A binder for this ABM domain-containing protein faces a mixed chemical problem: it must cover aromatic and aliphatic side chains on the target's strands and helices while accommodating the charged and polar groups among them. The starting design is a 68-residue minibinder with three helices. All structures and effects on binding described here are computed from a predictive model, not measured.

Target sequence: MPSASRPAPPYYAAIFTSRRRKQVRGKSDGYDLMSAEMANLVSSQSGFLGSESARRPDGVGITVAFFKDEASILAWRNNPDHSVAQRLGREKFYDEYELTIAKVERSYGWKWEGVEAKAKI

Starting binder sequence: SSPREREARALAVLVAPFREYLRVLARGERASPEELRRAAERVRRAMRAFPDRTYDELFDLVFMLVSL

A model of the two together, with the target as the first chain:
Amino acid sequence: MPSASRPAPPYYAAIFTSRRRKQVRGKSDGYDLMSAEMANLVSSQSGFLGSESARRPDGVGITVAFFKDEASILAWRNNPDHSVAQRLGREKFYDEYELTIAKVERSYGWKWEGVEAKAKI
Amino acid sequence: SSPREREARALAVLVAPFREYLRVLARGERASPEELRRAAERVRRAMRAFPDRTYDELFDLVFMLVSL
């Protein structure tokens, strides 16, 4: 779990829950993807703190992305691409979805360190 | 650079071809199969920067980011 690398709260979480639409046989969606040729990275991601995802076999999925502040979330919002994505989500990709923005006020956790970590002591 | 910083940069690189793919897909039958395949391949290549994530995980994540 990469959560140990995030700063102490507060920070923000965008939570996407969905049920993925079953693909129609013969439709090209996995092979319709093409690679991007990007010579240099543009650092528009400075407020992105990481993400976690899981999807059940029945198509229900949860994706959480973390951001240092609201401005970092808003930096991703870009009309008209925002509207195009929402339309395609309804028309092609998902039977349903919900996007929730939450402020994280507390965070804590635990990680089993294993034998290698004990050997350092 | 840290693994998180590398992932963040790779994600930023993925978003642009993902947006283009969505624009092509949104044209429906007006987009040729070849044009759609090329746009999709650009996304798939960018996804190779994430060896520890599945296609479905990346798709949902990038879709969420574009939908914010």
């Amino acid at each position: 779990m990469p959560s140990a690398s995030r700063p102490a709260p507060p920070y923000y979480a965008a939570i996407f829950t969905s049920r993925r639409r079953k693909q129609v046989r013969g439709k090209s969606d996995g092979y319709d993807l093409m690679s991007a040729e990007m010579a240099n990275l543009v650092s528009s991601q400075s407020g992105f703190l990481g993400s976690e995802s899981a999807r059940r076999p029945d198509g229900v999925g949860i994706t959480v992305a973390f951001f240092k502040d609201e401005a970092s979330i808003l930096a991703w919002r870009n009309n008209p691409d925002h509207s195009v994505a929402q339309r395609l989500g309804r028309e092609k990709f998902y039977d349903e979805y919900e996007l929730t923005i939450a402020k994280v006020e507390r965070s804590y956790g635990w990680k089993w360190e294993g034998v290698e970590a004990k050997a350092k002591i | 650079s840290s693994p998180r910083e590398r992932e963040a940069r790779a994600l930023a690189v993925l978003v642009a071809p993902f947006r283009e793919y969505l624009r092509v897909l949104a044209r429906g039958e007006r987009a040729s199969p070849e044009e759609l395949r090329r746009a999709a391949e650009r996304v798939r290549r960018a996804m190779r920067a994430f060896p520890d994530r599945t296609y479905d995980e990346l798709f949902d994540l990038v879709f969420m980011l574009v939908s914010l």

Each variant carries changes to the binder and is made from, and compared with, the best design so far, called the incumbent.

Leu68Phe leaves predicted affinity about the same. The binder's C-terminal leucine lies against target Phe67, Ile73 and Leu99, and its backbone hydrogen-bonds to target Arg77. The ring keeps these partners and reaches target Ala14 and Trp76, but the binder shifts and loses contacts elsewhere, which may offset the extra burial. The starting design remains the incumbent.

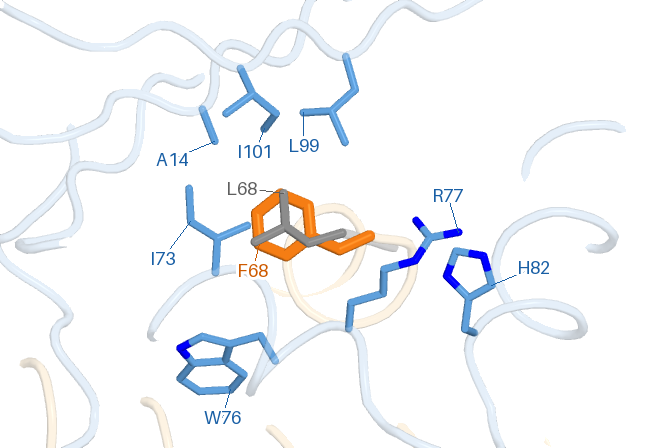
Leu68Phe near target Ile73, Trp76 and Leu99, with the old side chain in gray, the new one in orange and target residues in blue. Only one of the repeated predictions is pictured each time, with dashes for its possible hydrogen bonds; the description keeps to bonds found in a majority of the models.

Arg44Ala with Ser67Asn makes little difference to computed binding. In helix 2, alanine gives up the arginine's hydrogen bond to the backbone of target Leu33 and rests against target Met34. Near the C terminus, asparagine retains the backbone hydrogen bond to target His82 and adds contact with target Gln86. Neither change is kept.

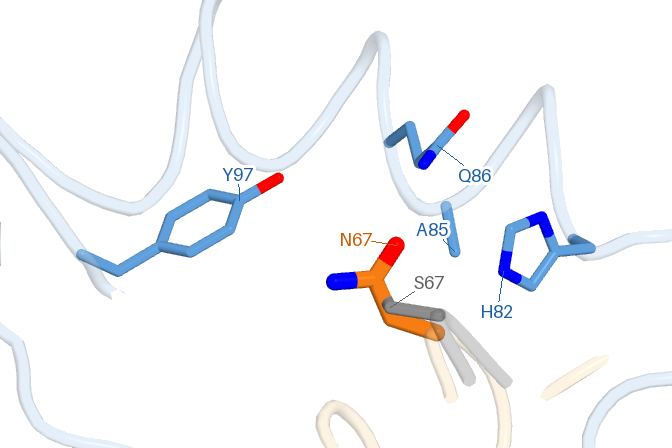
Ser67Asn beside target His82 and Gln86.

With Leu68Tyr, predicted affinity again holds steady. The tyrosine leaves target Phe67 and reaches target Leu74 and Ile101 as the binder shifts. This site appears to accept larger side chains without rewarding them, and leucine stays.

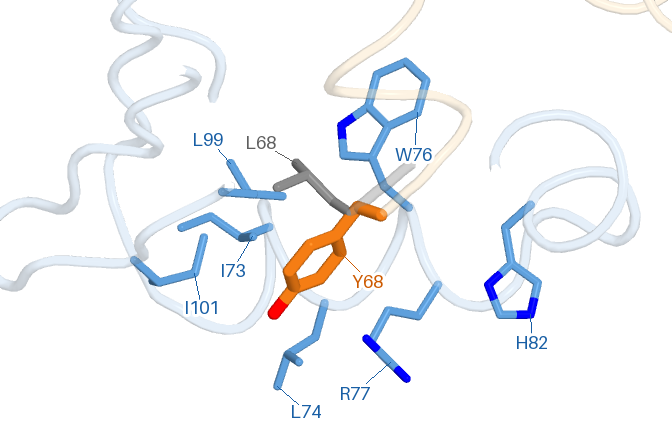
Leu68Tyr among target Ile73, Leu74, Leu99 and Ile101.

Ala12Thr with Arg19Asn, both in helix 1, makes computed binding go down. Threonine loses the alanine's contact with target Gln45. Asparagine hydrogen-bonds to target Asn79, but replaces an arginine that bonded to the backbone of target Trp76 and formed a salt bridge with target Asp81. Losing that charge pair is a plausible cause, although the changes are not separated. Both are dropped.

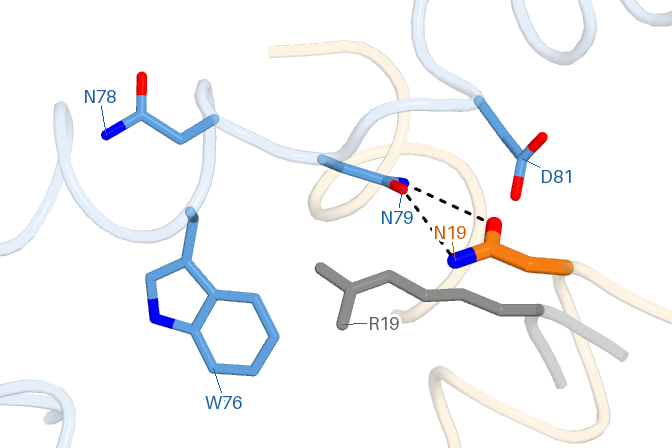
Arg19Asn near target Trp76, Asn79 and Asp81.

Predicted affinity decreases with Phe59Leu, which is discarded. The phenylalanine in helix 3 meets target Phe93, and the leucine variant cannot be placed reliably on the target. Leucine may be a poor substitute for a broad aromatic face, but there are no new contacts to test that reading.

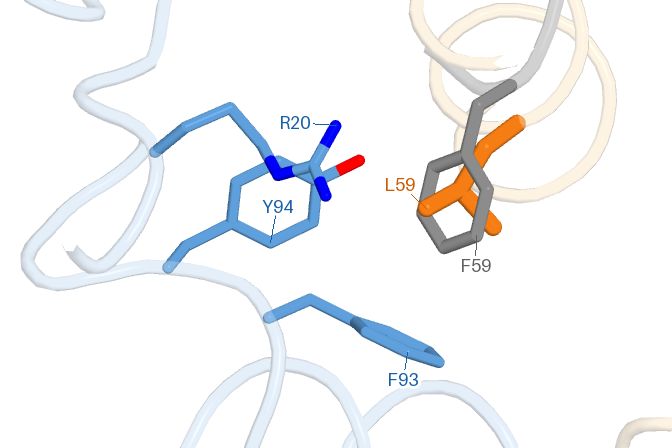
Phe59Leu beside target Arg20 and Phe93.

Glu41Phe leaves computed binding essentially unchanged and is not adopted. The glutamate in helix 2 touches target Met34 and Ser35, with a backbone hydrogen bond to the latter. Phenylalanine exchanges these for target Ala36, suggesting that the acid is dispensable here.

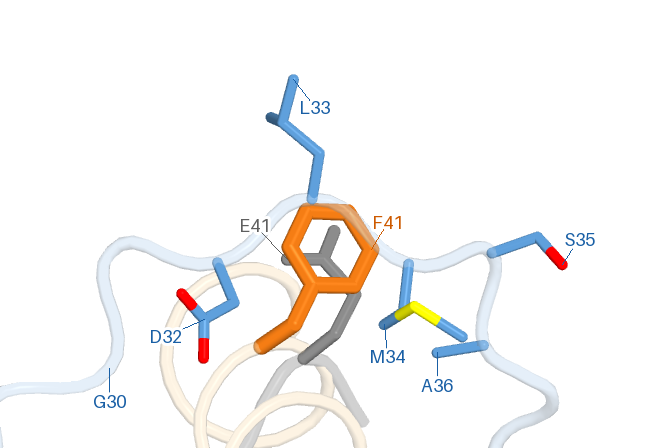
Glu41Phe alongside target Met34, Ser35 and Ala36.

Ala26Pro also has little effect on predicted affinity. Alanine in helix 1 only grazes target Val84, Arg87 and Leu88, whereas proline sits against Leu88. The added nonpolar contact brings no net benefit, and the incumbent stands.

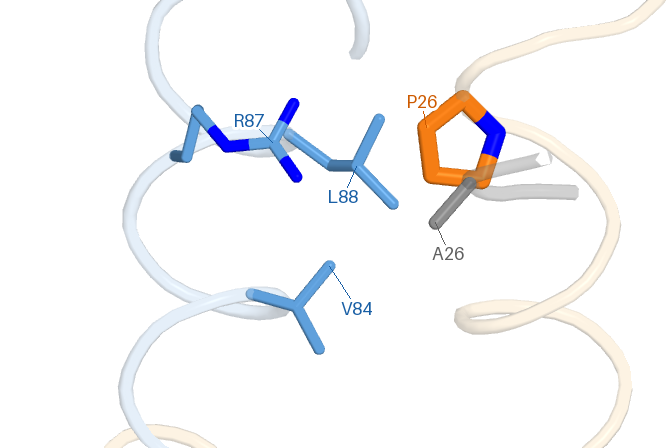
Ala26Pro near target Val84, Arg87 and Leu88.

For Leu22Ile, computed binding stays level. Leucine in helix 1 covers target Ala85, Leu88 and Phe93, and isoleucine trades Phe93 for target Val84. This nonpolar patch seems to accept either branched shape, so leucine is retained.

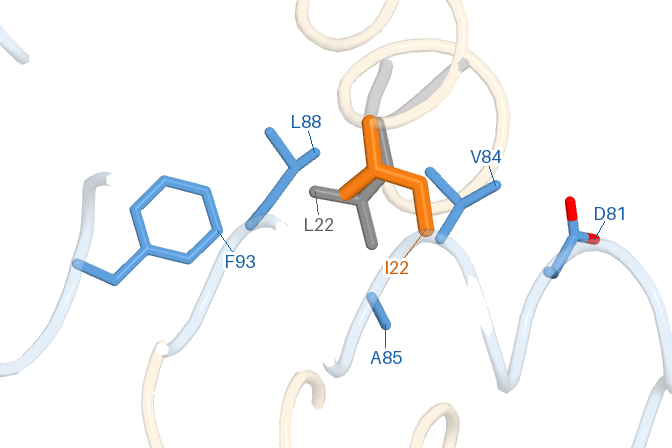
Leu22Ile against target Val84, Ala85, Leu88 and Phe93.

Computed binding goes down when Leu22Gly is combined with Tyr55Asn, and the variant is set aside. No dependable binding position emerges. Glycine removes the side chain covering the patch around target Leu88, and asparagine removes the helix 3 ring that met target Leu33. Either loss could matter, as could glycine's tendency to loosen a helix.

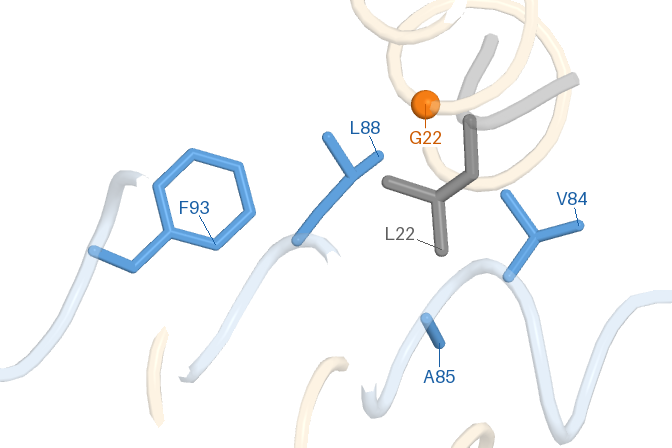
Leu22Gly near target Ala85, Leu88 and Phe93.

Pro17His increases predicted affinity and becomes the incumbent. Neither residue makes a persistent target contact in this comparison, so the effect is probably indirect: replacing proline restores a backbone hydrogen-bond donor within helix 1. Binder Asp56 gains contact with target Arg55, and binder Asp60 gains a salt bridge to target Arg20. That bridge also appears in variants that do not improve, so it is an insufficient explanation.

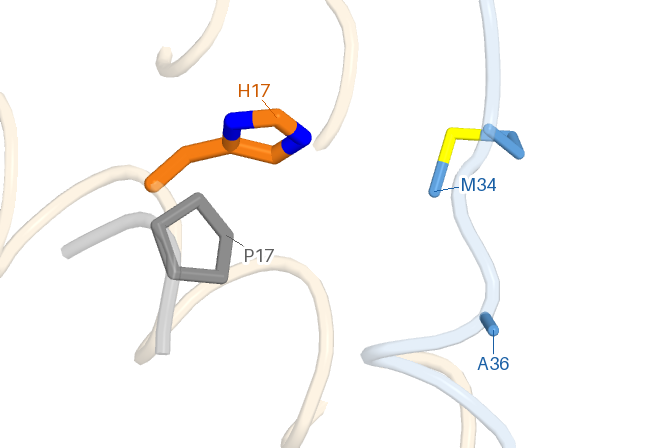
Pro17His with target Met34 and Ala36.

Ala12Val with Arg45Leu produces no clear change in computed binding. Valine firms up a marginal contact with target Gln45. In helix 2, leucine keeps the arginine's contact with target Tyr31 but loses target Asp32 and a hydrogen bond to the backbone of target Gly30. The effects may be small or may cancel, and neither change goes forward.

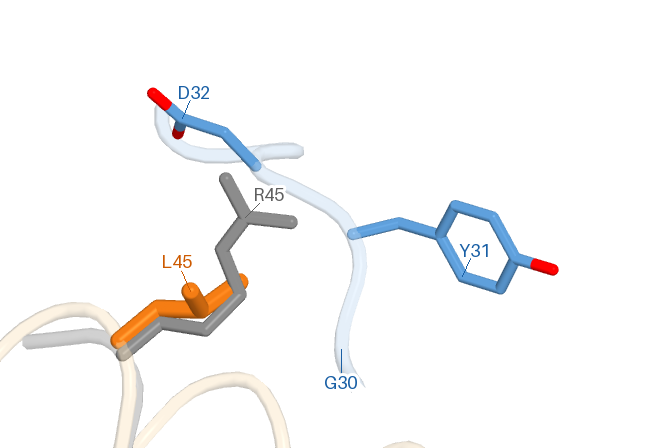
Arg45Leu beside target Gly30, Tyr31 and Asp32.

Predicted affinity decreases sharply for Phe59Trp with Leu65Tyr, both in helix 3. Tryptophan keeps the phenylalanine's partners, target Arg20 and Phe93. Tyrosine keeps the leucine's partners, target Phe67 and Trp76, and adds a hydrogen bond to target Gln45. These contacts do not explain the drop. Crowding or a poorly placed hydroxyl is possible, particularly since binder Leu11 loses contact with target Trp76. The pair is rejected.

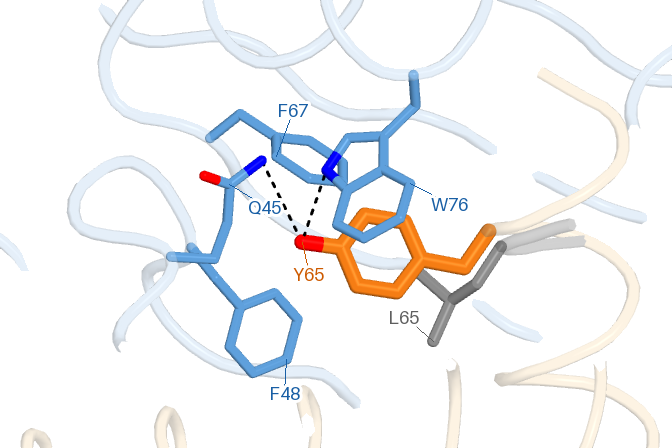
Leu65Tyr among target Gln45, Phe48, Phe67 and Trp76.

Arg44Ala with Leu68Ile leaves computed binding much as it was. Alanine touches target Met34 where arginine touched target Lys27. Isoleucine keeps target Ile73, loses target Phe67, Trp76 and Leu99, and adds a backbone hydrogen bond to target His82. Both positions again look tolerant, and the incumbent is unchanged.

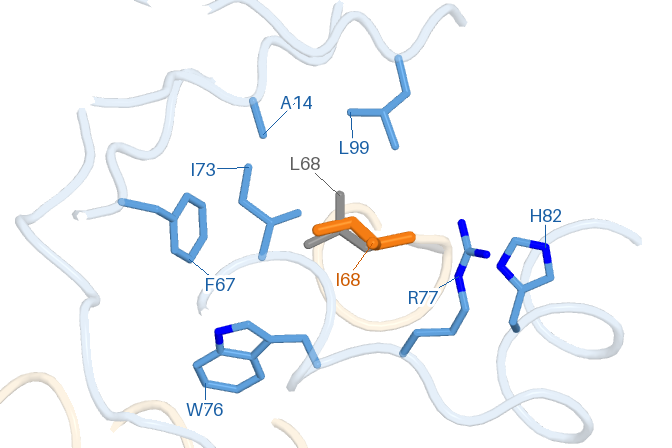
Leu68Ile near target Phe67, Ile73, Arg77 and His82.

With Leu22Lys, computed binding goes down steeply, and leucine stays. The variant has no reliable placement on the target. A likely reason is that lysine brings a charge to the nonpolar patch of target Ala85, Leu88 and Phe93, where isoleucine was tolerated.

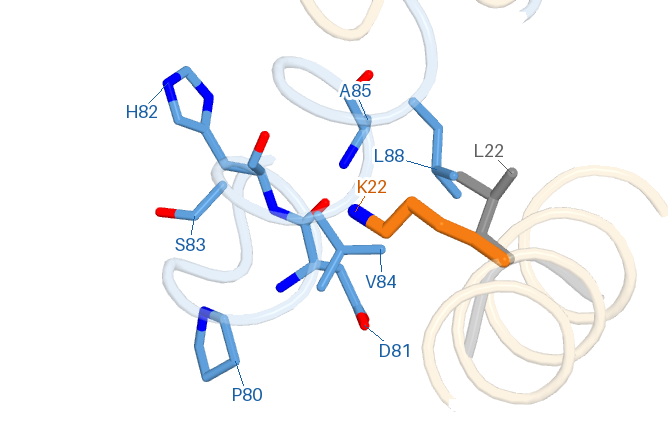
Leu22Lys, laid onto the earlier design's pose, near target Asp81, Val84, Ala85 and Leu88.

Arg45Trp with Leu65Phe makes computed binding go up, and both changes enter the incumbent. Tryptophan loses the arginine's hydrogen bond to target Gly30 and only brushes target Asp32. Phenylalanine keeps target Phe67 and Trp76 and extends to target Phe48 and Ala65. Fuller occupation of this aromatic pocket is an attractive explanation, though this variant alone cannot assign the credit.

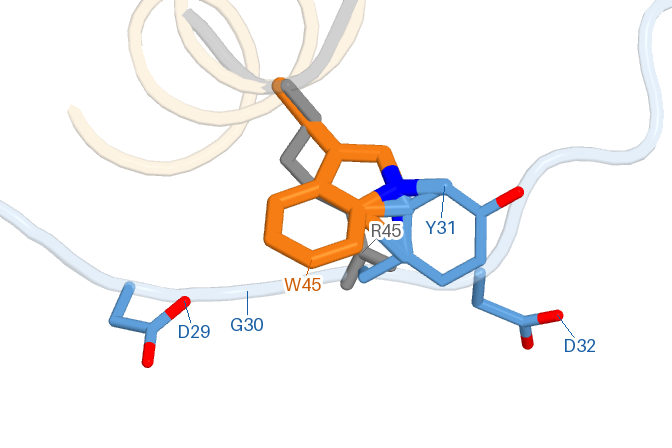
Arg45Trp beside target Gly30, Tyr31 and Asp32.

Predicted affinity increases with Glu41Gly, which is carried forward. The glutamate, by now hydrogen-bonded to target Ser28, gives way to a residue with only slight contact there, while binder Arg48 gains a salt bridge to target Asp32. Since phenylalanine earlier removed the same charge without benefit, the extra room or flexibility may be what lets helix 2 and the target loop settle together.

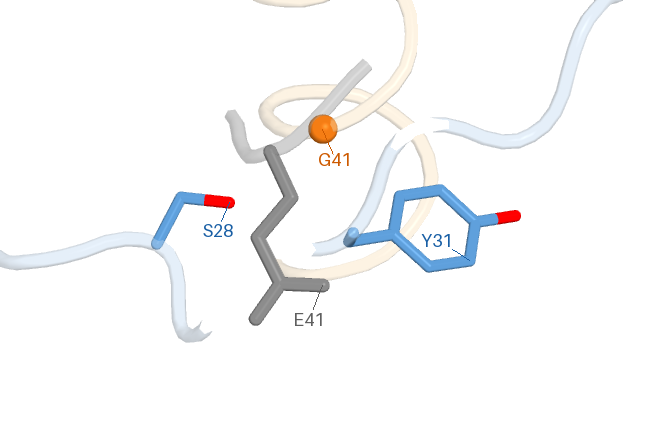
Glu41Gly near target Ser28 and Tyr31.

Arg53Lys causes a large decrease in predicted affinity despite conserving the charge. From the loop before helix 3, arginine hydrogen-bonds to both the backbone and the side chain of target Ser51, which lysine scarcely reaches. The longer reach and multiple donors of arginine appear to matter, and it is retained.

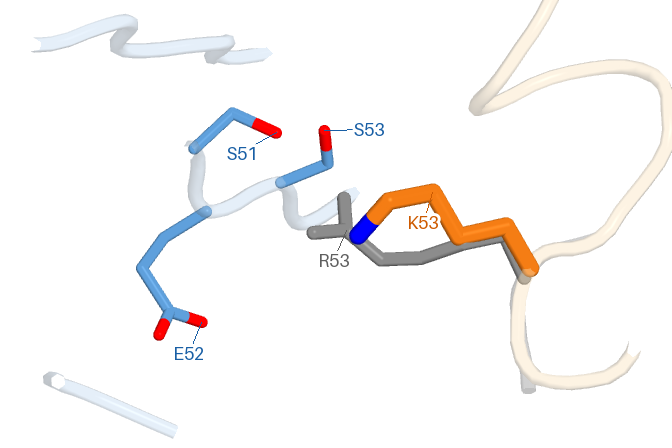
Arg53Lys beside target Ser51, Glu52 and Ser53.

Computed binding goes down for Ala26Asp with Arg44His. Aspartate gains contact with target Val84 and a salt bridge to target Arg87, while histidine weakens the arginine's contact with target Ser28. Binder Leu25 also loses contact with target Leu88. An acid may be unwelcome at the rim of that nonpolar patch, but either change could be responsible, and neither is kept.

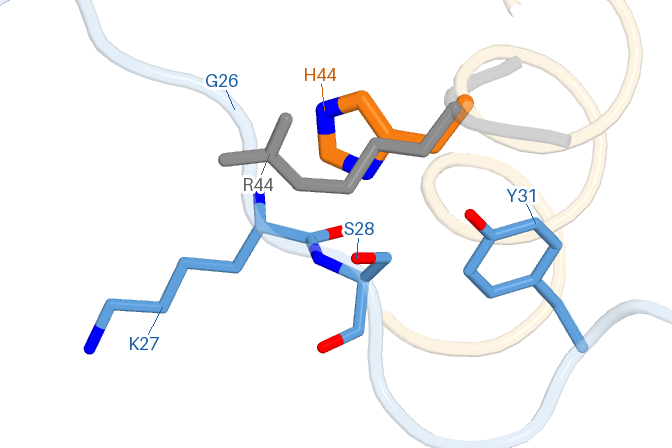
Arg44His near target Gly26, Lys27, Ser28 and Tyr31.

Phe65Leu, which restores the original residue, decreases predicted affinity. Leucine still meets target Phe67 and Trp76 but not target Phe48 or Ala65, and the salt bridge from binder Arg48 to target Asp32 disappears. This single change supports a contribution from Phe65 itself, which stays, while leaving the value of binder Trp45 unresolved.

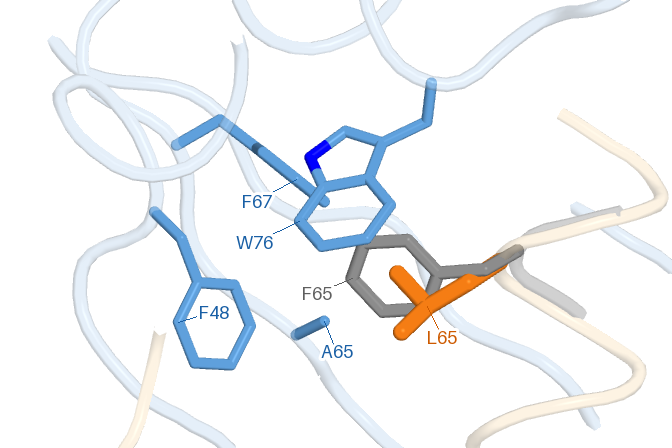
Phe65Leu among target Phe48, Ala65, Phe67 and Trp76.

The best design overall carries Pro17His, Glu41Gly, Arg45Trp and Leu65Phe. Its predicted affinity is far above that of the start, and its interface is modelled with confidence.

Final binder sequence: SSPREREARALAVLVAHFREYLRVLARGERASPEELRRAAGRVRWAMRAFPDRTYDELFDLVFMFVSL

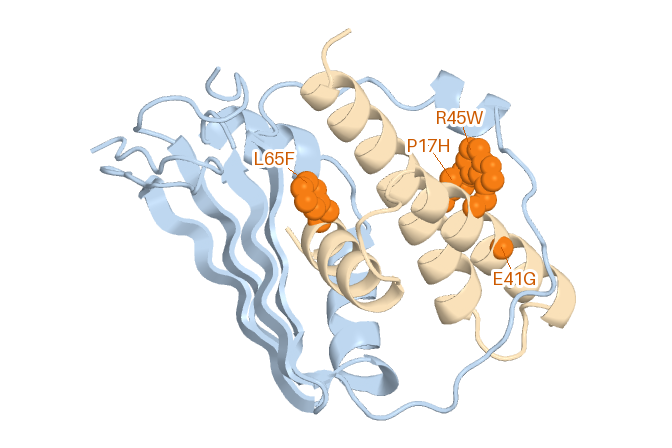
The final complex, with the target in pale blue, the binder in pale orange and side chains that differ from the start as orange spheres.

The predictions favor a binder whose third helix presents Phe65 to the pocket of target Phe48, Phe67 and Trp76, and Phe59 to target Phe93. Binder Phe63 and Met64 cover the target's strands and Asp60 pairs with target Arg20 and Arg55, although these binder positions are never varied. Helix 1 is best served by a branched nonpolar side chain at 22 and by histidine over proline at 17. Among polar contacts, arginine at 53 is strongly preferred to lysine for target Ser51, with weaker evidence for arginine at 19 near target Asp81. Glycine is favored at 41, while 68 accepts a range of hydrophobic side chains. The predictions argue against lysine at 22, leucine at 59, and the combination of tryptophan at 59 with tyrosine at 65.